# Designing a minibinder for a Desulfovibrio antirestriction protein

The target is an antirestriction protein from an unclassified Desulfovibrio.

Target sequence: MSQKITDDLITESLIPTEKMLDAIIRHFGVGATAVEMTVYAYMRHLCPDYDGGMWNYYELSNGGFYMAPEGEMFYNLVSPNSYEDAMTSKEAGITACLFAFSFVAGKYQSQRLCNHYEWLWEYTSYCGSNSAQKILAAID

Starting binder: DELDDYLDRQDEYGERLEEASSAEEIREILEEMIEDYVEFGAENGFIGENVAERFEFSFEGFPEESLEVIREYLEEYEAEN

Predicted structure:
């Protein structure tokens, strides 16, 4: 019997490489290619020192999803609101996903993408207070 | 700007998929979507070095012919680098 505190915990699971396409289609349906492309475009736009590389997909226990560059890299992230800070691959990936989900949600008027934005936003509080502050400042 | 135009095209593919009445129509529309995705991403530098490997392992959800077109296009793109 789990404690009530563990029932509120949001956890992430790495999606195996062979399941990545199935997962993104399950989360976004026919919009999967649009979402993925928009994430890459935002990563390239936000992080001038990003030059490609492998990405991992993650499933969140609250129903959310995010993707982030593989490895323990640091990126200089510069957001449209002039916030600038060093971010880990996870922090930058989550930030790019939040921008992308919001953008596509507005463009397609998609409740599915609004839901994913909210689920990922909720997860930021579980990334540690320093990471949460940086991510929330970048998207403000 | 070019991203915005791409998203408009992706939305149109979605509308066509909703109206499609046969598996053949759905497959053709998906093939067009995937070709557009690969071409746009490669031409704009949005698709990174890792995409060919991920597509190779991740394409079980798409029609097999569409996956093969994507693999071939990505291999050509990597060979240019």
């Amino acid at each position: 019997m789990s404690q009530k505190i563990t029932d509120d915990l949001i956890t992430e699971s790495l999606i195996p490489t062979e399941k990545m396409l199935d997962a993104i289609i399950r989360h976004f349906g026919v919009g999967a290619t649009a979402v993925e492309m928009t994430v890459y475009a935002y990563m390239r736009h936000l992080c001038p020192d990003y030059d490609g590389g492998m990405w991992n997909y993650y499933e969140l226990s609250n129903g959310g999803f995010y993707m982030a560059p593989e490895g323990e890299m640091f990126y200089n992230l510069v957001s449209p609101n002039s916030y600038e800070d060093a971010m880990t691959s996870k922090e930058a990936g989550i930030t790019a996903c939040l921008f992308a989900f919001s953008f596509v949600a507005g463009k397609y008027q998609s409740q599915r993408l609004c839901n994913h934005y909210e689920w990922l936003w909720e997860y930021t509080s579980y990334c540690g207070s320093n990471s949460a502050q940086k991510i929330l400042a970048a998207i403000d | 700007d070019e991203l915005d135009d791409y998203l408009d095209r992706q939305d149109e593919y979605g509308e066509r998929l909703e109206e499609a009445s046969s598996a053949e129509e759905i497959r053709e529309i998906l093939e067009e979507m995937i070709e557009d995705y690969v071409e746009f991403g490669a031409e704009n530098g949005f698709i990174g070095e890792n995409v060919a490997e991920r597509f190779e392992f991740s394409f079980e959800g798409f029609p097999e012919e569409s996956l093969e077109v994507i693999r071939e296009y990505l291999e050509e793109y990597e060979a240019e680098n």

Every structure and binding outcome here is computed, not measured.

## The binder's third helix and the loop before it

Q: What does Asn50Leu/Arg54Glu/Gly61Tyr do in helix 3?

A: Predicted affinity falls sharply. The parent, the best design so far, rests Asn50 on target Gly53 and Met54, and Arg54 grazes target Met20 and Trp55. The variant has no reliable pose, leaving the cause open.

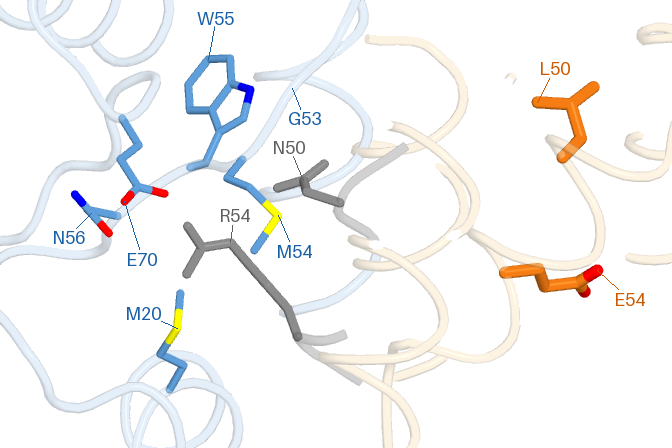
Arg54Glu and Asn50Leu near target Met20, Gly53, Met54 and Trp55, with old side chains gray, new ones orange and target residues blue. Only one of the repeated predictions is pictured each time, with dashes for its possible hydrogen bonds; only those that persist from model to model count as bonds in the text.

Q: What about Met33Tyr/Phe46Tyr/Arg54Phe, spanning helix 2, the loop and helix 3?

A: It is predicted to bind worse. The parent's Phe46 lies against target Met37, Ala41 and Arg44, but the variant's placement is uncertain. Both rounds remove Arg54, a possible common cause.

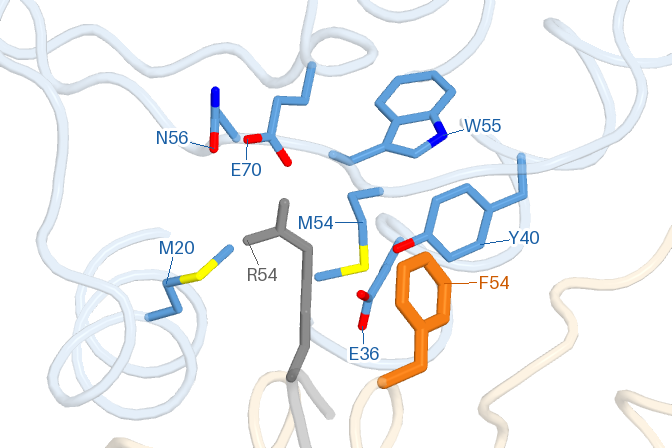
Arg54Phe near target Met20, Glu36 and Trp55.

Q: How does Ile47Leu/Phe59Leu, in the loop and helix 3, fare?

A: It is predicted to be tolerated, without gain, so the parent stays. Ile47 packs against target Met37, whereas Leu47 only brushes Met37 and Tyr40. Neither residue at 59 makes lasting contact.

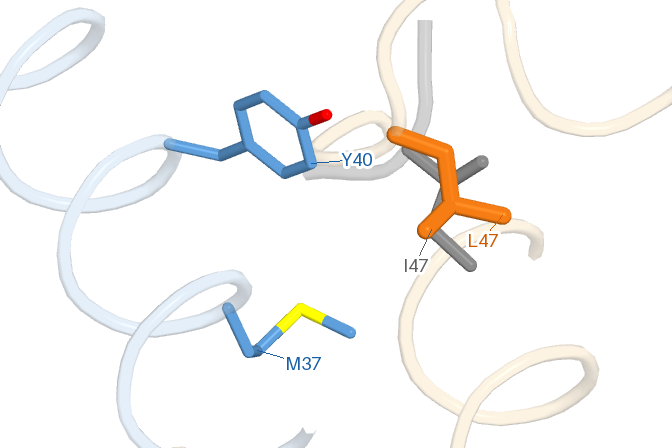
Ile47Leu beside target Met37 and Tyr40.

Q: What happens with Asn50Glu alone, in helix 3?

A: The modelled interaction gets stronger, and this becomes the parent. The binder shifts, and Glu50 gives up the asparagine's contacts with target Gly53 and Met54. Local contacts do not explain the gain.

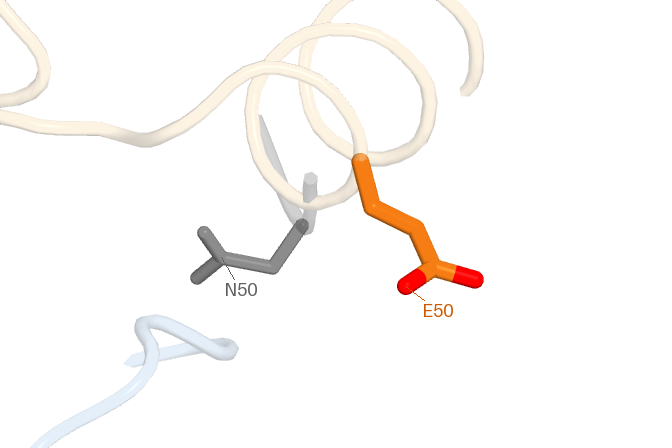
Asn50Glu, with no target residue close enough to draw.

## The binder's first helix, loop and third helix

Q: What follows from Leu7His/Glu65Ala, in helices 1 and 4?

A: The variant is predicted to bind far more weakly and cannot be placed reliably. Leu7 nestles among target Ala34, Phe103, Lys107 and Tyr108, while Glu65 has no steady partner. Polar histidine probably suits that greasy patch poorly.

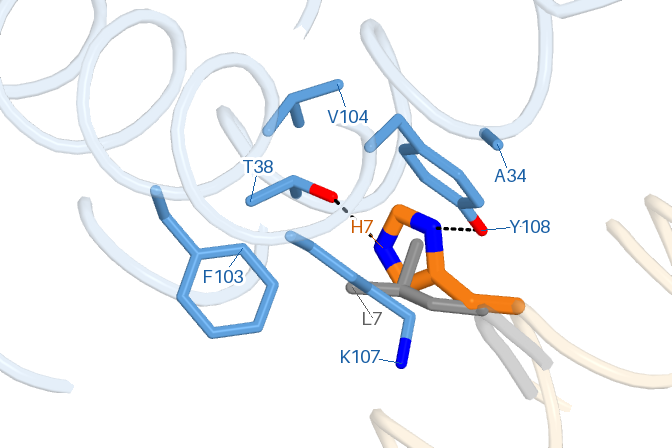
Leu7His among target Ala34, Phe103, Lys107 and Tyr108.

Q: And Gly48Asn/Ser58Asn/Phe62Leu, in and around helix 3?

A: Predicted affinity rises, and all three carry forward. None of the old residues held a steady contact. Now Asn58 meets target Leu21 and Asn48 skims target Gly52 and Gly53, so either may contribute.

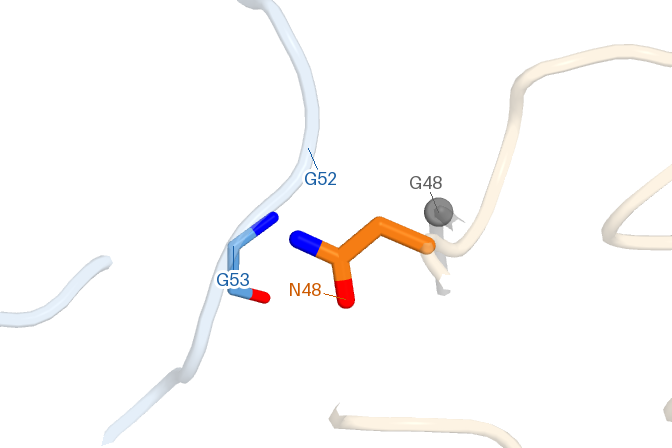
Gly48Asn beside target Gly52 and Gly53.

Q: How does Tyr6Gln/Phe46His/Glu78Gln, in helix 1, the loop and helix 4, compare?

A: It is predicted to be severely damaging, and no dependable pose emerges. The parent's Tyr6 and Phe46 both cover target Met37. Making both more polar may be costly, though neither mutation is isolated.

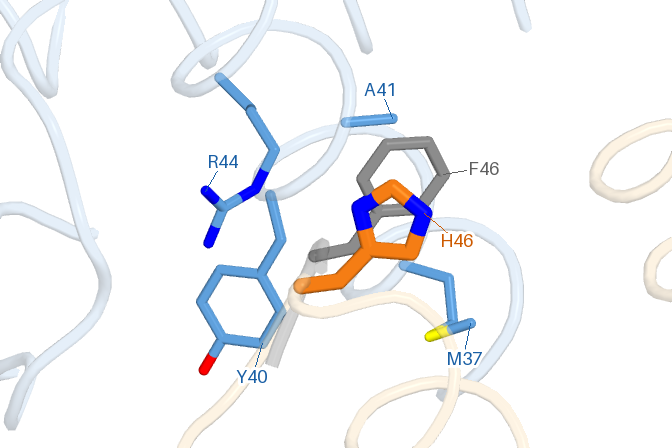
Phe46His near target Met37, Tyr40, Ala41 and Arg44.

Q: What does Leu3Phe/Phe46Tyr do in helix 1 and the loop?

A: The modelled interaction gets weaker. Phe3 adds target Met37 to leucine's contacts, and Tyr46 adds a backbone hydrogen bond to target Tyr50. However, binder Asp4 loses its salt bridge to target Lys107, and Leu7 its packing against target Tyr108. The added bulk may unsettle helix 1.

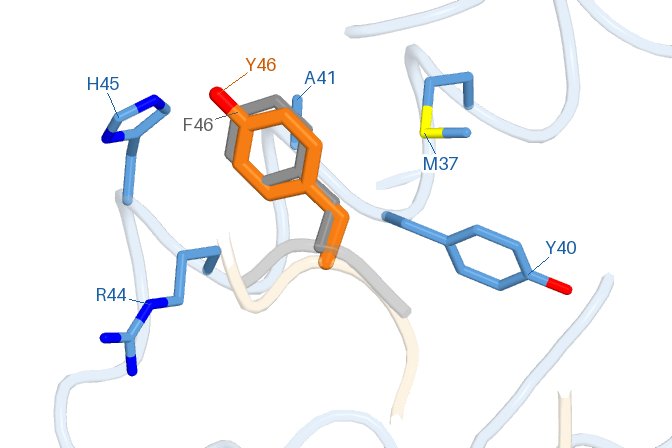
Phe46Tyr against target Met37, Tyr40, Ala41 and Arg44.

Q: What about Tyr6Phe/Phe55Ile, in helices 1 and 3?

A: This pair is predicted to bind more tightly and becomes the parent. Phe6 stays on target Met37, whose nonpolar side chain has little need of a hydroxyl, while Ile55 drops the contact with target Glu36. Binder Leu3 also reaches target Phe103. Either mutation could be responsible.

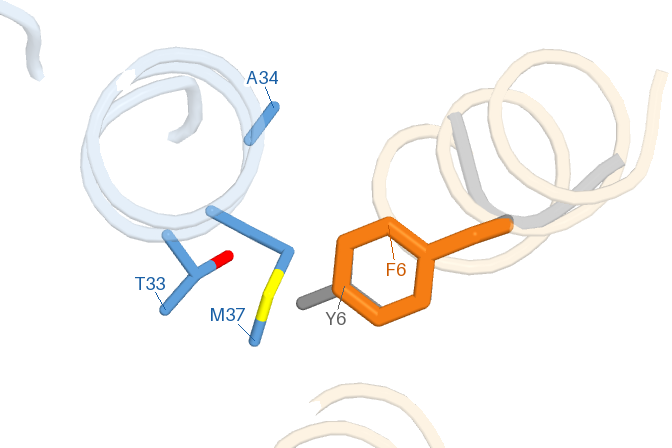
Tyr6Phe near target Thr33, Ala34 and Met37.

## Along the binder's first helix

Q: How does Gly14Ile fare alone?

A: Predicted affinity falls. Isoleucine settles against target Val30, which glycine only grazed, but the binder shifts. Leu3, Asp4 and Leu7 lose packing against target Phe103, Lys107 and Tyr108 respectively, apparently a poor trade.

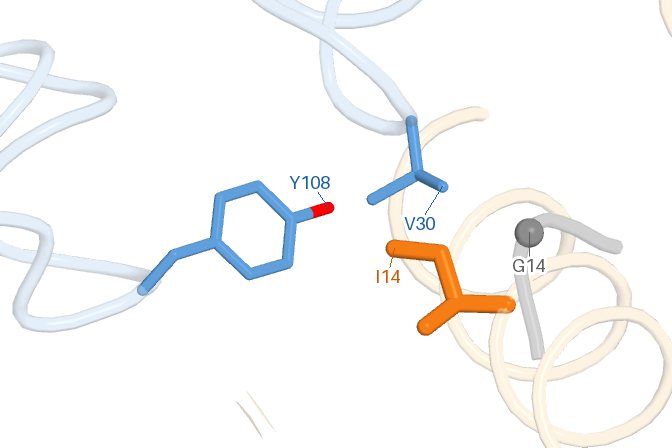
Gly14Ile near target Val30 and Tyr108.

Q: What happens with Phe6Leu/Asp11Leu/Asn48Pro, which also alters the loop?

A: The variant is predicted to bind much worse. The leucines keep their predecessors' partners, target Met37 and Tyr108. Pro48 loses asparagine's hydrogen bonds to the backbone of target Asp51 and Gly52, and binder Phe46 slips off target Ala41 and Arg44 as the pose shifts. Proline has no backbone NH to donate, making it a plausible cause.

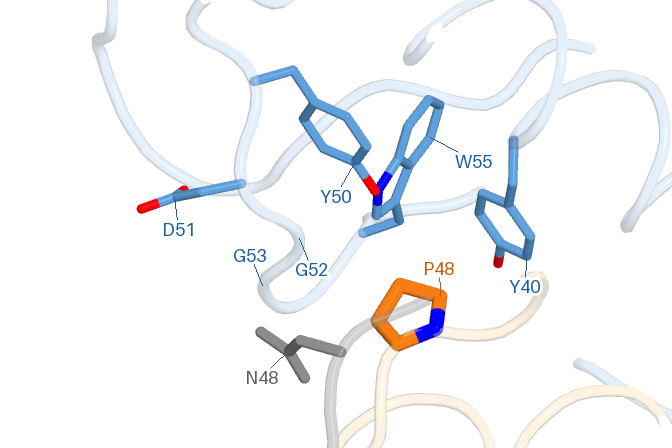
Asn48Pro near target Tyr40, Asp51 and Gly52.

Q: And Gln10Arg/Arg54Gln/Leu74Ile, in helices 1, 3 and 4?

A: The modelled interaction gets much weaker. Arg10 trades glutamine's hydrogen bond to target Thr33 for packing against target Val30, Gly31 and Tyr108. Gln54 keeps touching target Met54, but Ile74 leaves target Gly29 and Val30. Binder Leu3 and Leu7 both lose target Phe103, which may matter more than the new contacts.

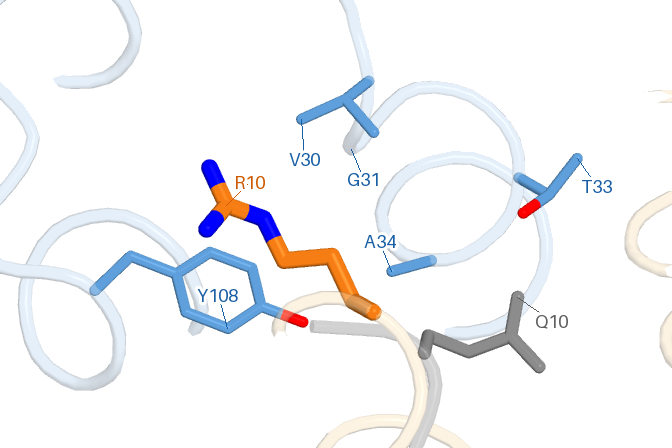
Gln10Arg near target Val30, Gly31, Thr33 and Tyr108.

Q: What does Gln10Met/Asn48Leu do in helix 1 and the loop?

A: Predicted affinity falls steeply. Met10 loses the hydrogen bond to target Thr33, and Leu48 loses those to target Asp51 and Gly52. The binder moves, taking Leu7 off target Tyr108. These nonpolar replacements seem unable to compensate for the lost polar contacts.

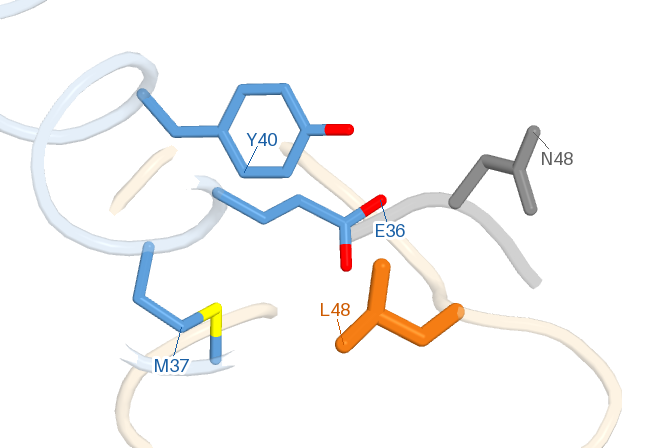
Asn48Leu near target Glu36, Met37 and Tyr40.

## The binder's loop, second helix and fourth helix

Q: What does Phe46Asn do alone in the loop?

A: Predicted affinity is about unchanged, and the parent stays. Asn46 still touches target Met37, Tyr40 and Ala41, keeps the backbone bond to target Tyr50, and hydrogen-bonds to target Arg44. An aromatic ring appears unnecessary here.

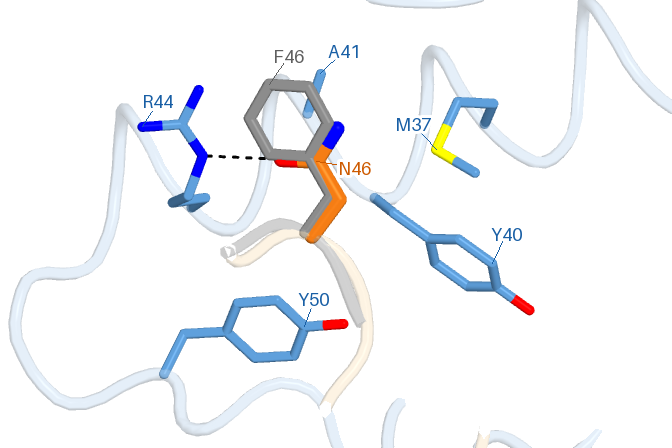
Phe46Asn near target Met37, Tyr40, Ala41 and Arg44.

Q: What about Tyr37Gly/Phe46Asn, which also alters helix 2?

A: It is predicted to be advantageous, and both carry forward. Since Phe46Asn alone was neutral, the gain points to Tyr37Gly, at least alongside Asn46. Glycine gives up tyrosine's hydrogen bond to target Glu36 and most of its contact with target Thr33 and Met37. Yet binder Phe6 reaches target Ala34 and Leu7 reaches target Val104, so removing the ring may let helix 1 settle.

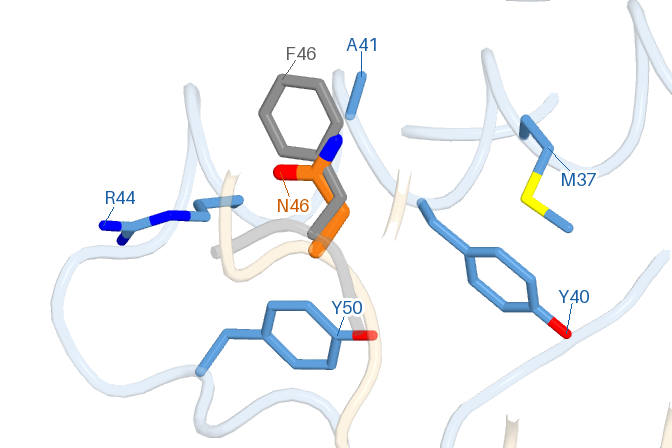
Phe46Asn, made together with Tyr37Gly, near target Tyr40, Ala41 and Tyr50.

Q: How does Ile47Thr/Asn48Pro fare in the loop?

A: The variant is predicted to bind far more weakly, with no trustworthy pose. The parent's Ile47 rests on target Tyr40, and Asn48 bonds backbone to backbone with target Gly52. Proline is again suspect, though polar threonine may also cost packing.

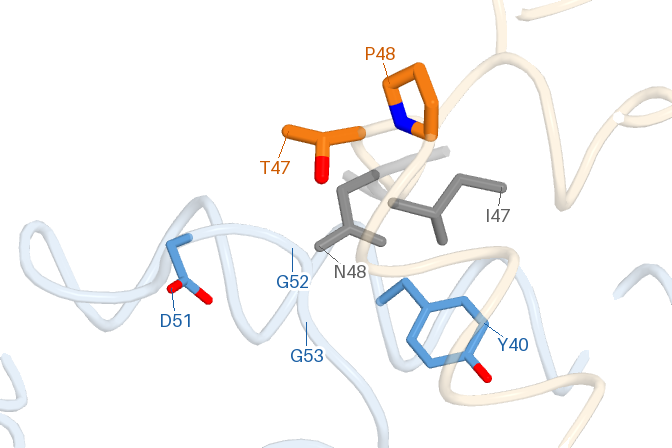
Asn48Pro and Ile47Thr near target Tyr40, Asp51 and Gly52.

Q: What follows from Glu2Ala/Pro63Ala/Tyr73Glu, in helix 1, a later loop and helix 4?

A: It is predicted to bind better and becomes the parent. Tyr73 lay against target Arg26 and Gly29; Glu73 instead forms a salt bridge with target Arg112 and a hydrogen bond to the backbone of target Val30. Ala63, which has the NH that proline lacks, makes a backbone hydrogen bond to target Asp22. Both may help, while position 2 has no steady contact before or after.

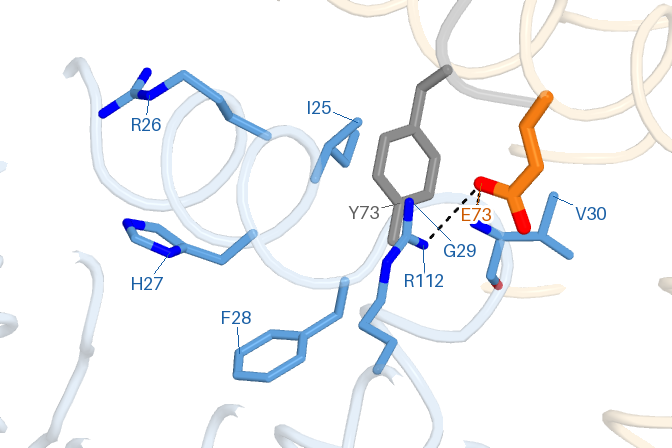
Tyr73Glu near target Arg26, Gly29, Val30 and Arg112.

## The interface as a whole

The best design is this last parent, with a confidently modelled interface and far tighter predicted binding than the start.

Final binder: DALDDFLDRQDEYGERLEEASSAEEIREILEEMIEDGVEFGAENGNINEEVAERIEFNFEGLAEESLEVIREELEEYEAEN

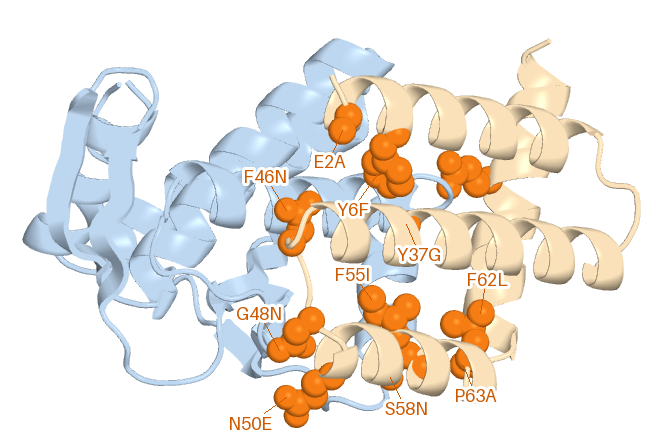
The final complex, target pale blue and binder pale orange, with side chains that differ from the start as orange spheres.

The predictions favor nonpolar Leu3, Phe6 and Leu7 in the binder's first helix, covering target Ala34, Met37, Phe103 and Tyr108. Beside them, acidic Asp4 and Asp8 pair with target Lys107, and Gln10 meets target Thr33. Glycine is favored at binder positions 14 and 37.

In the binder's loop, position 46 accepts phenylalanine or asparagine, Ile47 covers target Tyr40, and Asn48 bonds through its backbone to target Gly52. Further along, glutamate is preferred at 50, and Arg54 pairs with target Glu36 and hydrogen-bonds to target Tyr40 and Tyr57. Binder Asn58, Leu62 and Ala63 engage target Leu21 and Asp22, and acidic Glu73 complements target Arg112.

The predictions disfavor isoleucine at binder position 14. With less certainty, because these mutations came in groups, they also argue against histidine at 7, proline or leucine at 48, and replacing Gln10 or Arg54. New contacts tend not to pay when they cost helix 1 its hold on target Phe103, Lys107 and Tyr108.